# Mutations in a minibinder against a DUF3862 protein

The target was a DUF3862 domain-containing protein from Agathobaculum faecis, possibly a single domain of it.

Target sequence: MIIWLLWTSFSPFSSNIKDDGLVTLSEYNSIQNGMTYSEVIDIFGSDGENLSSVTIGDEQYHTEIYSWDGNGSLGANCNITFQGGKVVAKAQIGLE

Starting binder sequence: SMSLEEVEKELKKLKKEIKERMKSGEGFTEKEAKDILKEIKEKVKLIKEIEKKEGIKPRNISLEIEPPNEESRATYVAQLLAFIGMLLQ

Predicted complex (target, then binder):
Amino acid sequence: MIIWLLWTSFSPFSSNIKDDGLVTLSEYNSIQNGMTYSEVIDIFGSDGENLSSVTIGDEQYHTEIYSWDGNGSLGANCNITFQGGKVVAKAQIGLE
Amino acid sequence: SMSLEEVEKELKKLKKEIKERMKSGEGFTEKEAKDILKEIKEKVKLIKEIEKKEGIKPRNISLEIEPPNEESRATYVAQLLAFIGMLLQ
Repeated sequence: MIIWLLWTSFSPFSSNIKDDGLVTLSEYNSIQNGMTYSEVIDIFGSDGENLSSVTIGDEQYHTEIYSWDGNGSLGANCNITFQGGKVVAKAQIGLE
Repeated sequence: SMSLEEVEKELKKLKKEIKERMKSGEGFTEKEAKDILKEIKEKVKLIKEIEKKEGIKPRNISLEIEPPNEESRATYVAQLLAFIGMLLQ
């Protein structure tokens, strides 16, 4: 604990470093279409909350939408939509 | 002019209408899916105008979504439904 606090105090990184599970705008902006869920959580540092799971016909159209709490204004958050296991859409409000 | 509460009420109504139509299995045409996005964009614009008028710290709002096609209409509408939910938080 003390070593961590000293490291944080001397680091040029802000308190916005993604070790608390809150998504930053920078992390959100780095998400690209075609990324897998595993690649997204590697960037965000946490699992999302599943909002929706829908299969329409073939499994290649299986759609899942996940939400993450965000760093920024009160209630800042984002969601990422996966179709066939790959990012196809993203949205955010209030991330910084 | 509208209040933030009134815009939220309209978004809740839109969310309910979309959910009811999805449950019925009726589906959405490509035009209907695009019209839903247009309505949501108008509500986002109103939210930003109200926040500015009332001195509330403006929030950046972003949506990156591909236009719908024959195969993606249902997925597209599901994404819009989630976006409405995000705005209502």

All structures and outcomes here were computed by a structure prediction model, not measured, and real binding may differ.

## Methionine in place of Leu63

The binder's Leu63, in a strand, rested against target Ala91. With methionine there, predicted affinity was essentially unchanged. Met63 kept the contact, suggesting that either hydrophobic side chain could cover the small alanine. The starting design remained the running best.

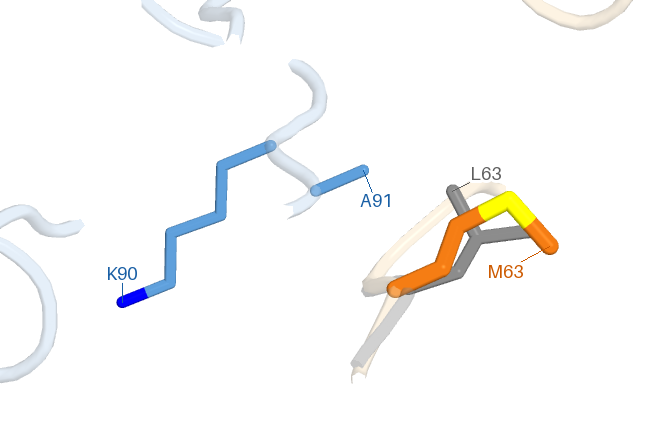
Methionine in place of Leu63 near target Lys90 and Ala91, with the old side chain gray, the new one orange and target residues blue. Dashes in these pictures mark polar contacts in a single prediction; the text counts only contacts that most of the models share.

## Glutamate in place of Met86

Met86, on the binder's third helix, lay across target Ala91, Gln92 and Ile93. Glutamate was predicted to diminish binding severely. The variant could not be placed reliably on the target, so its contacts were unknown. A carboxylate is costly to remove from water, and this largely nonpolar patch probably offered little in return.

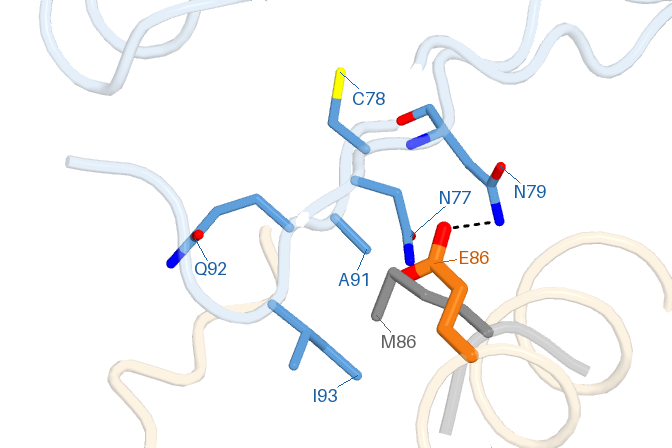
Glutamate in place of Met86, with target Asn77 to Asn79 and Ala91 to Ile93.

## Lysine in place of Glu64

The binder's strand residue Glu64 touched target Lys90 and was hydrogen-bonded to it backbone to backbone. The calculation had no real preference between glutamate and lysine, and the mutation was not kept. Lys64 preserved both interactions. Since even a charge reversal was tolerated, the main chain probably mattered most here.

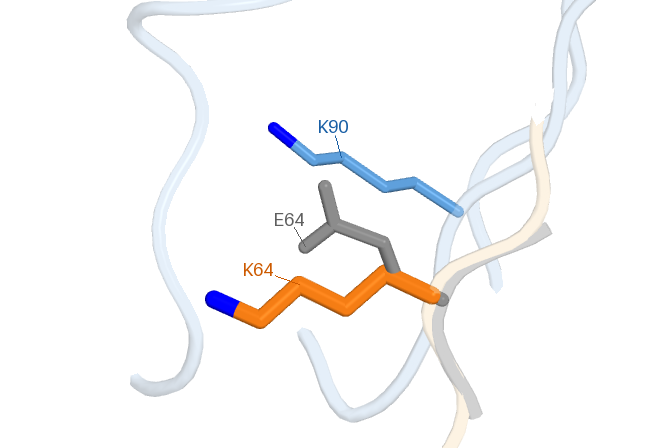
Lysine in place of Glu64, beside target Lys90.

## Lysine in place of Ala74

Ala74, in the binder's third helix, met target Ile56. The lysine variant was expected to be a weaker binder. Lys74 still touched Ile56, so the contacts did not explain the decline, although a charged side chain may have been a poor neighbor for isoleucine.

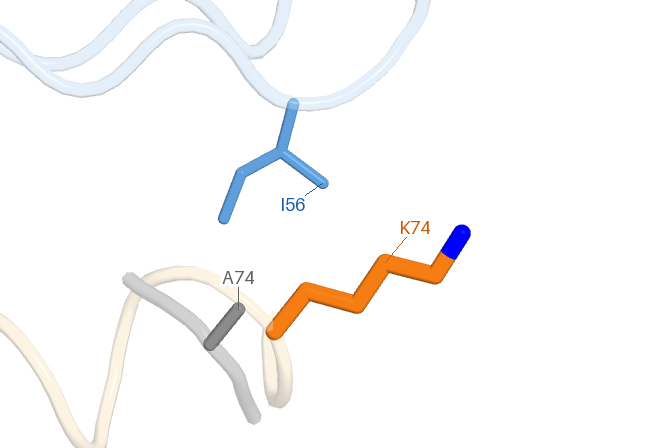
Lysine in place of Ala74, beside target Ile56.

## Histidine in place of Arg59

From a binder loop, Arg59 leaned against target Ile93. Predicted affinity was lower with histidine. The contact survived, leaving the cause uncertain. Arginine's long, flexible chain may have fitted along the isoleucine better than a short, stiff ring.

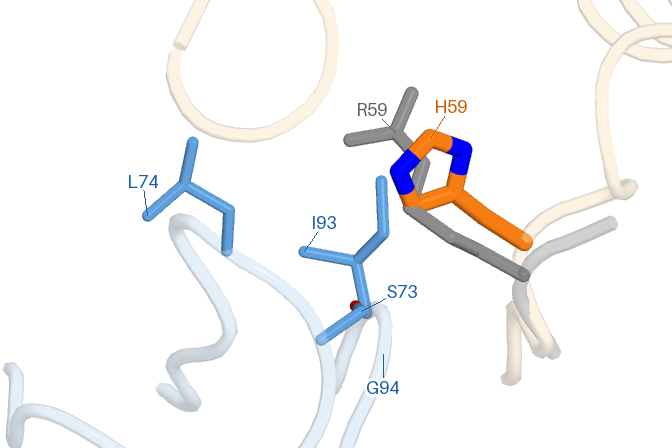
Histidine in place of Arg59, with target Ser73, Leu74, Ile93 and Gly94.

## Leucine in place of Ala78

Ala78, also in the binder's third helix, only grazed target Ile65. Leucine was predicted to boost binding, and this variant became the running best. Leu78 reached Val54 and Thr63 on the target's strands, while binder Met86 added contacts with target Asn77, Cys78 and Asn79. Similar Met86 contacts had appeared in variants that brought no benefit, so the likelier cause was leucine covering nonpolar surface beyond alanine's reach.

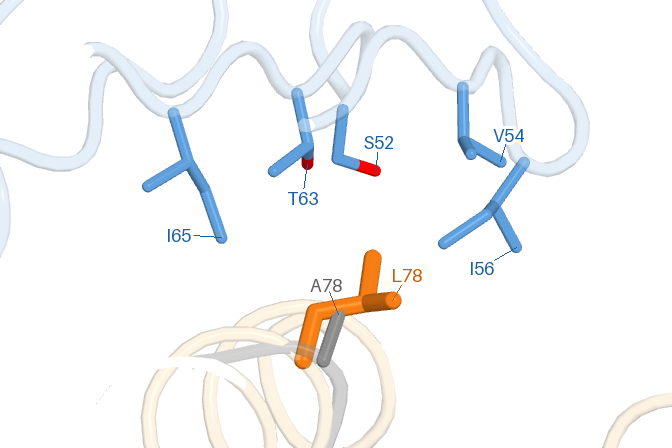
Leucine in place of Ala78, with target Ser52, Val54, Ile56, Thr63 and Ile65.

## Arginine in place of Lys57

The binder's loop residue Lys57 formed a salt bridge with target Glu96. With arginine, the design was inferior by the score to the running best. The salt bridge persisted, but binder Leu78 lost touch with target Val54. The bulkier charged group may have shifted the fit, though the contacts gave no firm explanation.

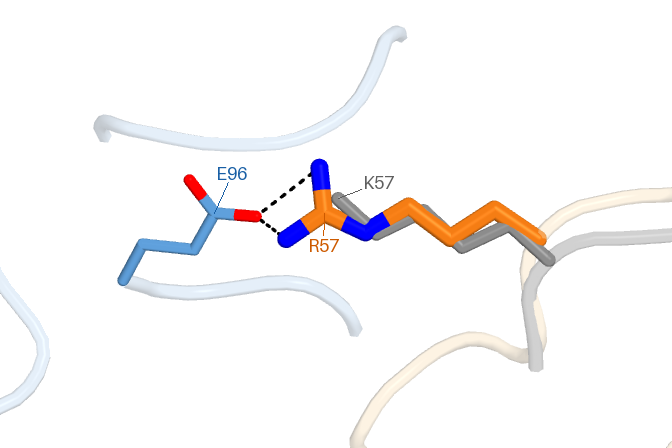
Arginine in place of Lys57, opposite target Glu96.

## Glycine in place of Phe83

Phe83 extended from the binder's third helix onto target Ala91. The calculation strongly disfavored glycine. Gly83 made no lasting contact with the target, and binder Ala82 and Met86 lost their contacts with target Ile65 and Asn79, respectively. A new hydrogen bond from binder Asn60 to the backbone of target Leu95 did not compensate. Removing the ring probably left a cavity, and glycine's flexibility may also have loosened the helix.

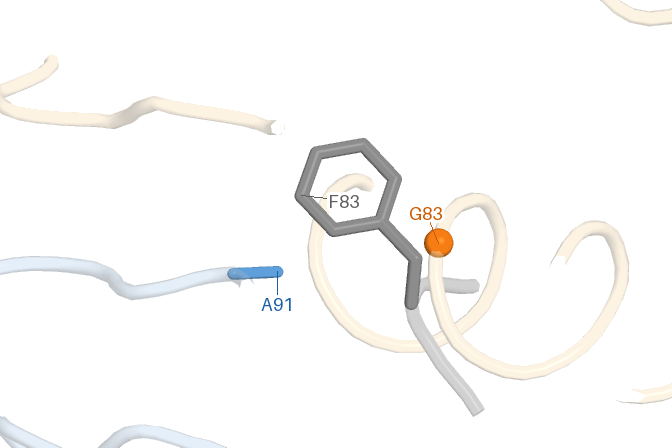
Glycine in place of Phe83, near target Ala91.

## Aspartate in place of Ser62

Ser62, in the binder's strand, paired its backbone with that of target Gln92 and also made a side-chain hydrogen bond with that residue. Predicted affinity was far lower with aspartate. Asp62 kept the backbone pairing and still touched Gln92, but its side chain bonded to target Tyr28 instead. That exchange alone hardly explained so large a drop. Aspartate is poorly suited to strands, and partly burying its charge may have added to the cost.

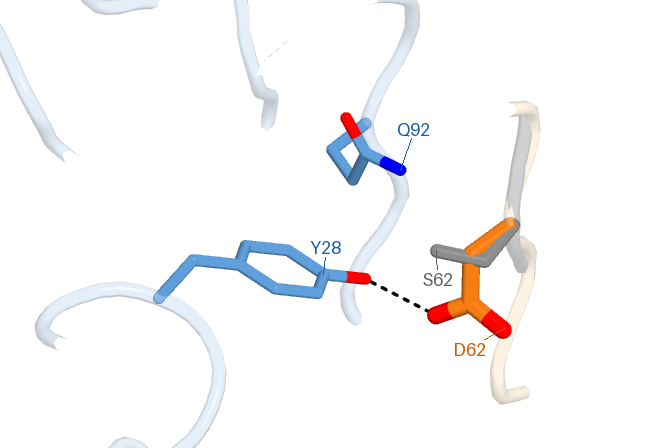
Aspartate in place of Ser62, with target Tyr28 and Gln92.

## Glutamine in place of Leu78

The binder's Leu78 sat against target Val54 and Thr63. Glutamine was predicted to diminish binding, so leucine stayed. Gln78 only brushed target Ser52, Val54 and Ile56, and a hydrogen bond between binder Gln89 and target Asn77 disappeared. Taken with the earlier alanine, this suggested that the position needed both reach and nonpolar character.

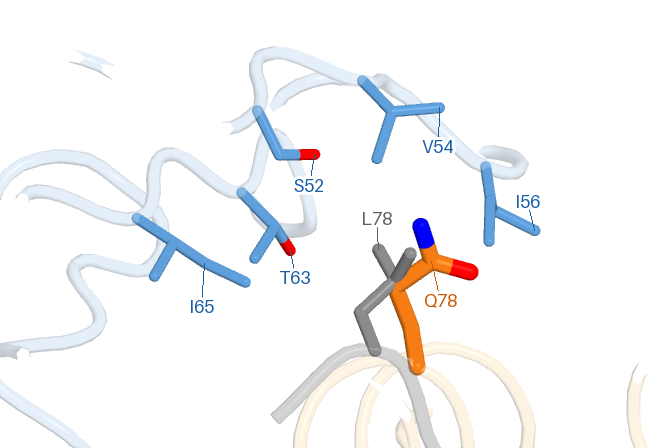
Glutamine in place of Leu78, with target Ser52, Val54, Ile56, Thr63 and Ile65.

## Proline in place of Glu66

Glu66, in the loop after the binder's strand, was hydrogen-bonded to target Asn33. The proline variant was about level with the running best by the score and was not adopted. Pro66 gave up that bond and merely skimmed target Val88 and Ala89, while binder Thr75 lost its hydrogen bonds to target Thr63 and Gln83. These bonds may have been worth little, or a stiffer loop may have offset their loss.

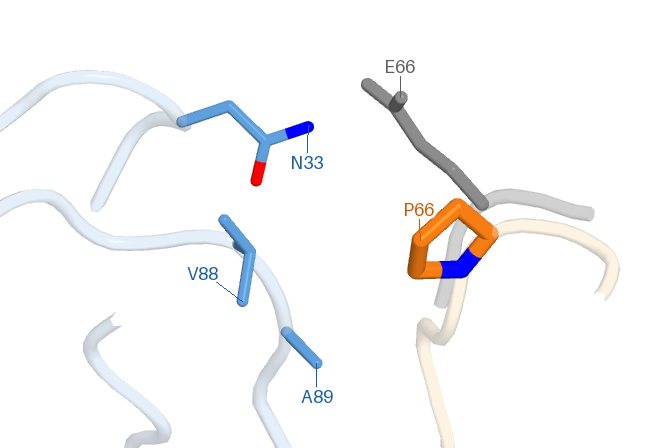
Proline in place of Glu66, with target Asn33, Val88 and Ala89.

## Phenylalanine in place of Gln79

In the running best, Gln79 of the binder's third helix hydrogen-bonded to target Asn79 and Thr81 and touched Ala89. The phenylalanine variant was expected to be a much stronger binder and became the running best. Phe79 spread along target Ala89, Lys90 and Ala91. Elsewhere, binder Leu87 met target Ile93, binder Asn60 and Glu71 gained hydrogen bonds to target Leu95 and Gln83, respectively, and binder Glu66 released target Asn33.

The small alanines probably left a flat surface for the ring to cover. Burying it apparently outweighed glutamine's hydrogen bonds, whose net value can be modest because water satisfies the same groups in the unbound proteins.

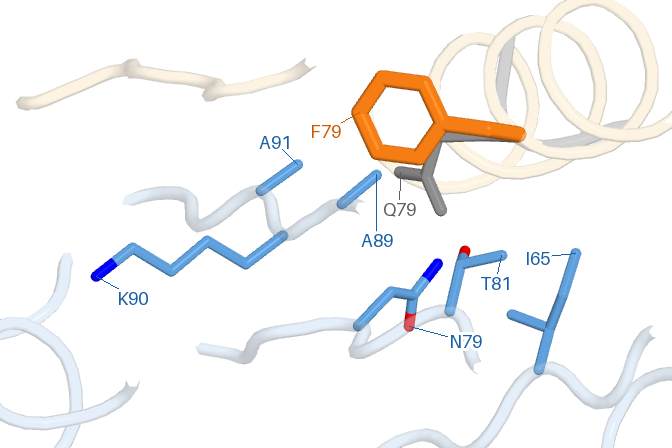
Phenylalanine in place of Gln79, with target Ile65, Asn79, Thr81 and Ala89 to Ala91.

## Histidine in place of Ala82

The binder's helical Ala82 touched target Ile65. Histidine left predicted affinity about where it was, and alanine was retained. His82 reached target Leu51 as well as Ile65, and binder Leu78 also met that isoleucine. There seemed to be room for a ring, but the cost of burying its polar nitrogens may have canceled the added contact.

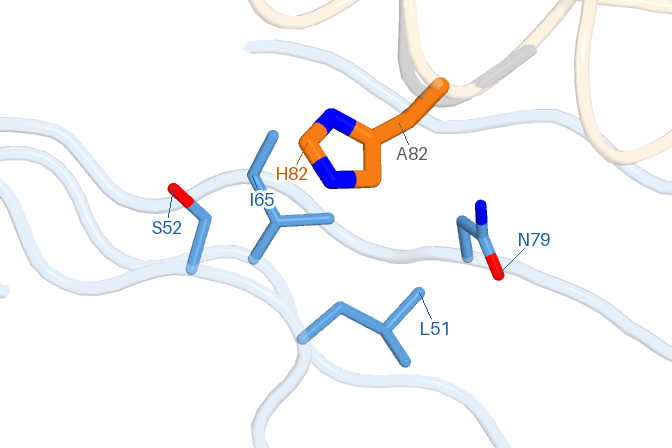
Histidine in place of Ala82, with target Leu51, Ser52, Ile65 and Asn79.

## Tryptophan in place of Met86

By now the binder's Met86 spanned two target strands, touching Asn77 to Asn79 on one and Ala91 to Ile93 on the other. Tryptophan was heavily disfavored by the calculation, which found no dependable arrangement for the complex. The rigid double ring was probably too large for the space. With glutamate also disfavored, the site appeared to need a side chain that was both uncharged and slender.

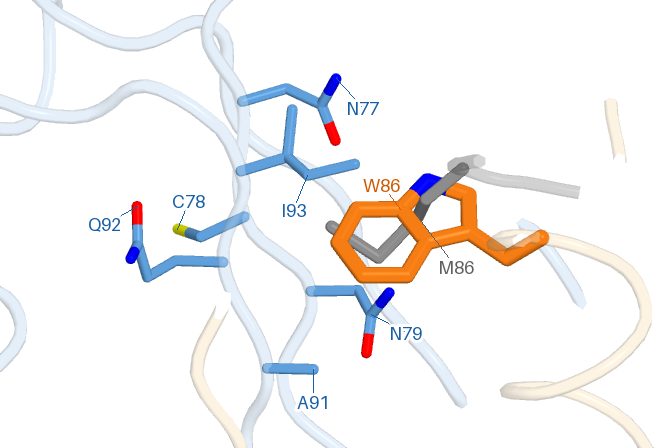
Tryptophan in place of Met86, with target Asn77 to Asn79 and Ala91 to Ile93.

## Methionine in place of Glu71

Glu71, in a binder loop, lay against target Tyr61 and hydrogen-bonded to it, with a further bond to target Gln83 involving the backbone. Predicted affinity was lower for the methionine variant. Met71 lost all these interactions and touched target Val88 instead. Methionine accepts hydrogen bonds poorly, so the loop probably lost a polar anchor that the new contact could not replace.

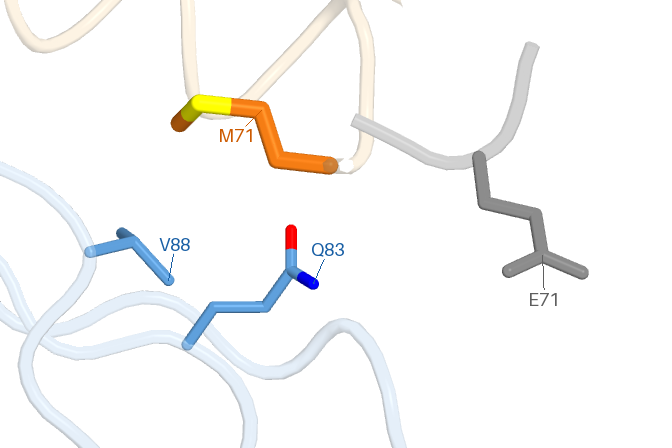
Methionine in place of Glu71, with the old binder laid onto the new pose, near target Gln83 and Val88.

## Glutamate in place of Gly27

Gly27 lay in a binder loop with no persistent contact with the target. Glutamate was predicted to have little effect on binding and was not carried forward. Glu27 likewise stayed clear of the target, which probably explained the tolerance, although binder Asn60 lost its hydrogen bond to target Leu95.

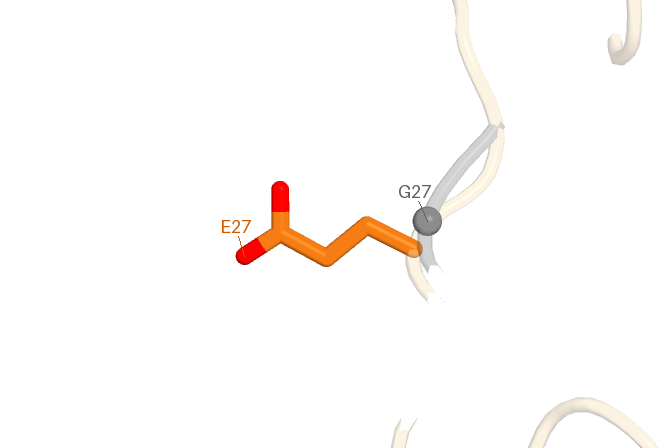
Glutamate in place of Gly27, with no target residue close enough to be drawn.

## The final design

The best design overall carried leucine in place of Ala78 and phenylalanine in place of Gln79. Its interface was modelled with confidence, and its predicted affinity was far higher than that of the starting design.

Final binder sequence: SMSLEEVEKELKKLKKEIKERMKSGEGFTEKEAKDILKEIKEKVKLIKEIEKKEGIKPRNISLEIEPPNEESRATYVLFLLAFIGMLLQ

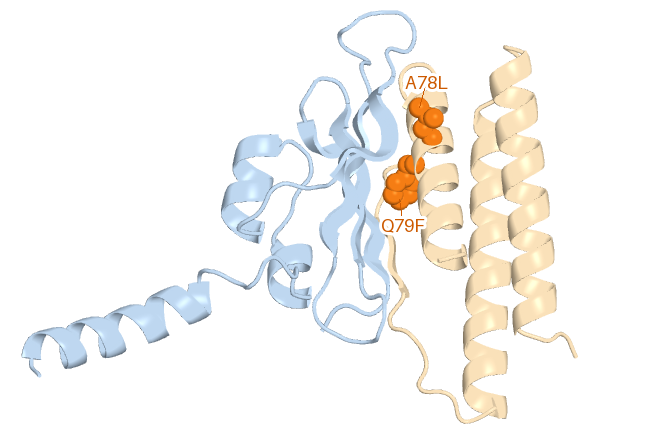
The final complex, with the target pale blue, the binder pale orange and the mutated side chains Leu78 and Phe79 as orange spheres.

## What this target wants from a binder

The predictions favored a binder that paired its backbone with target Lys90, Gln92 and Gly94 and laid a helix with a largely nonpolar face over the adjoining strands. On that helix, they favored phenylalanine at binder position 79, over target Ala89 to Ala91, and leucine at 78, beside target Thr63. Phe83 was worth keeping against target Ala91, as was the flexible Met86 between the strands, while alanine sufficed at 74 and 82.

Around this core, the calculation preferred the binder's original polar residues: Lys57 opposite target Glu96, Arg59 along target Ile93, Ser62 bonded to target Gln92, and Glu71 bonded to target Tyr61. Binder positions 27, 63, 64, 66 and 82 each tolerated the one alternative tried.

The predictions argued most strongly against negative charge at binder positions 62 and 86, tryptophan's bulk at 86, and loss of the side chain at 83. Lysine at 74 and glutamine at 78 or 79 were also disfavored. Added contact was not enough in itself, and the predicted gains came where a hydrophobic side chain of suitable size covered nonpolar target surface.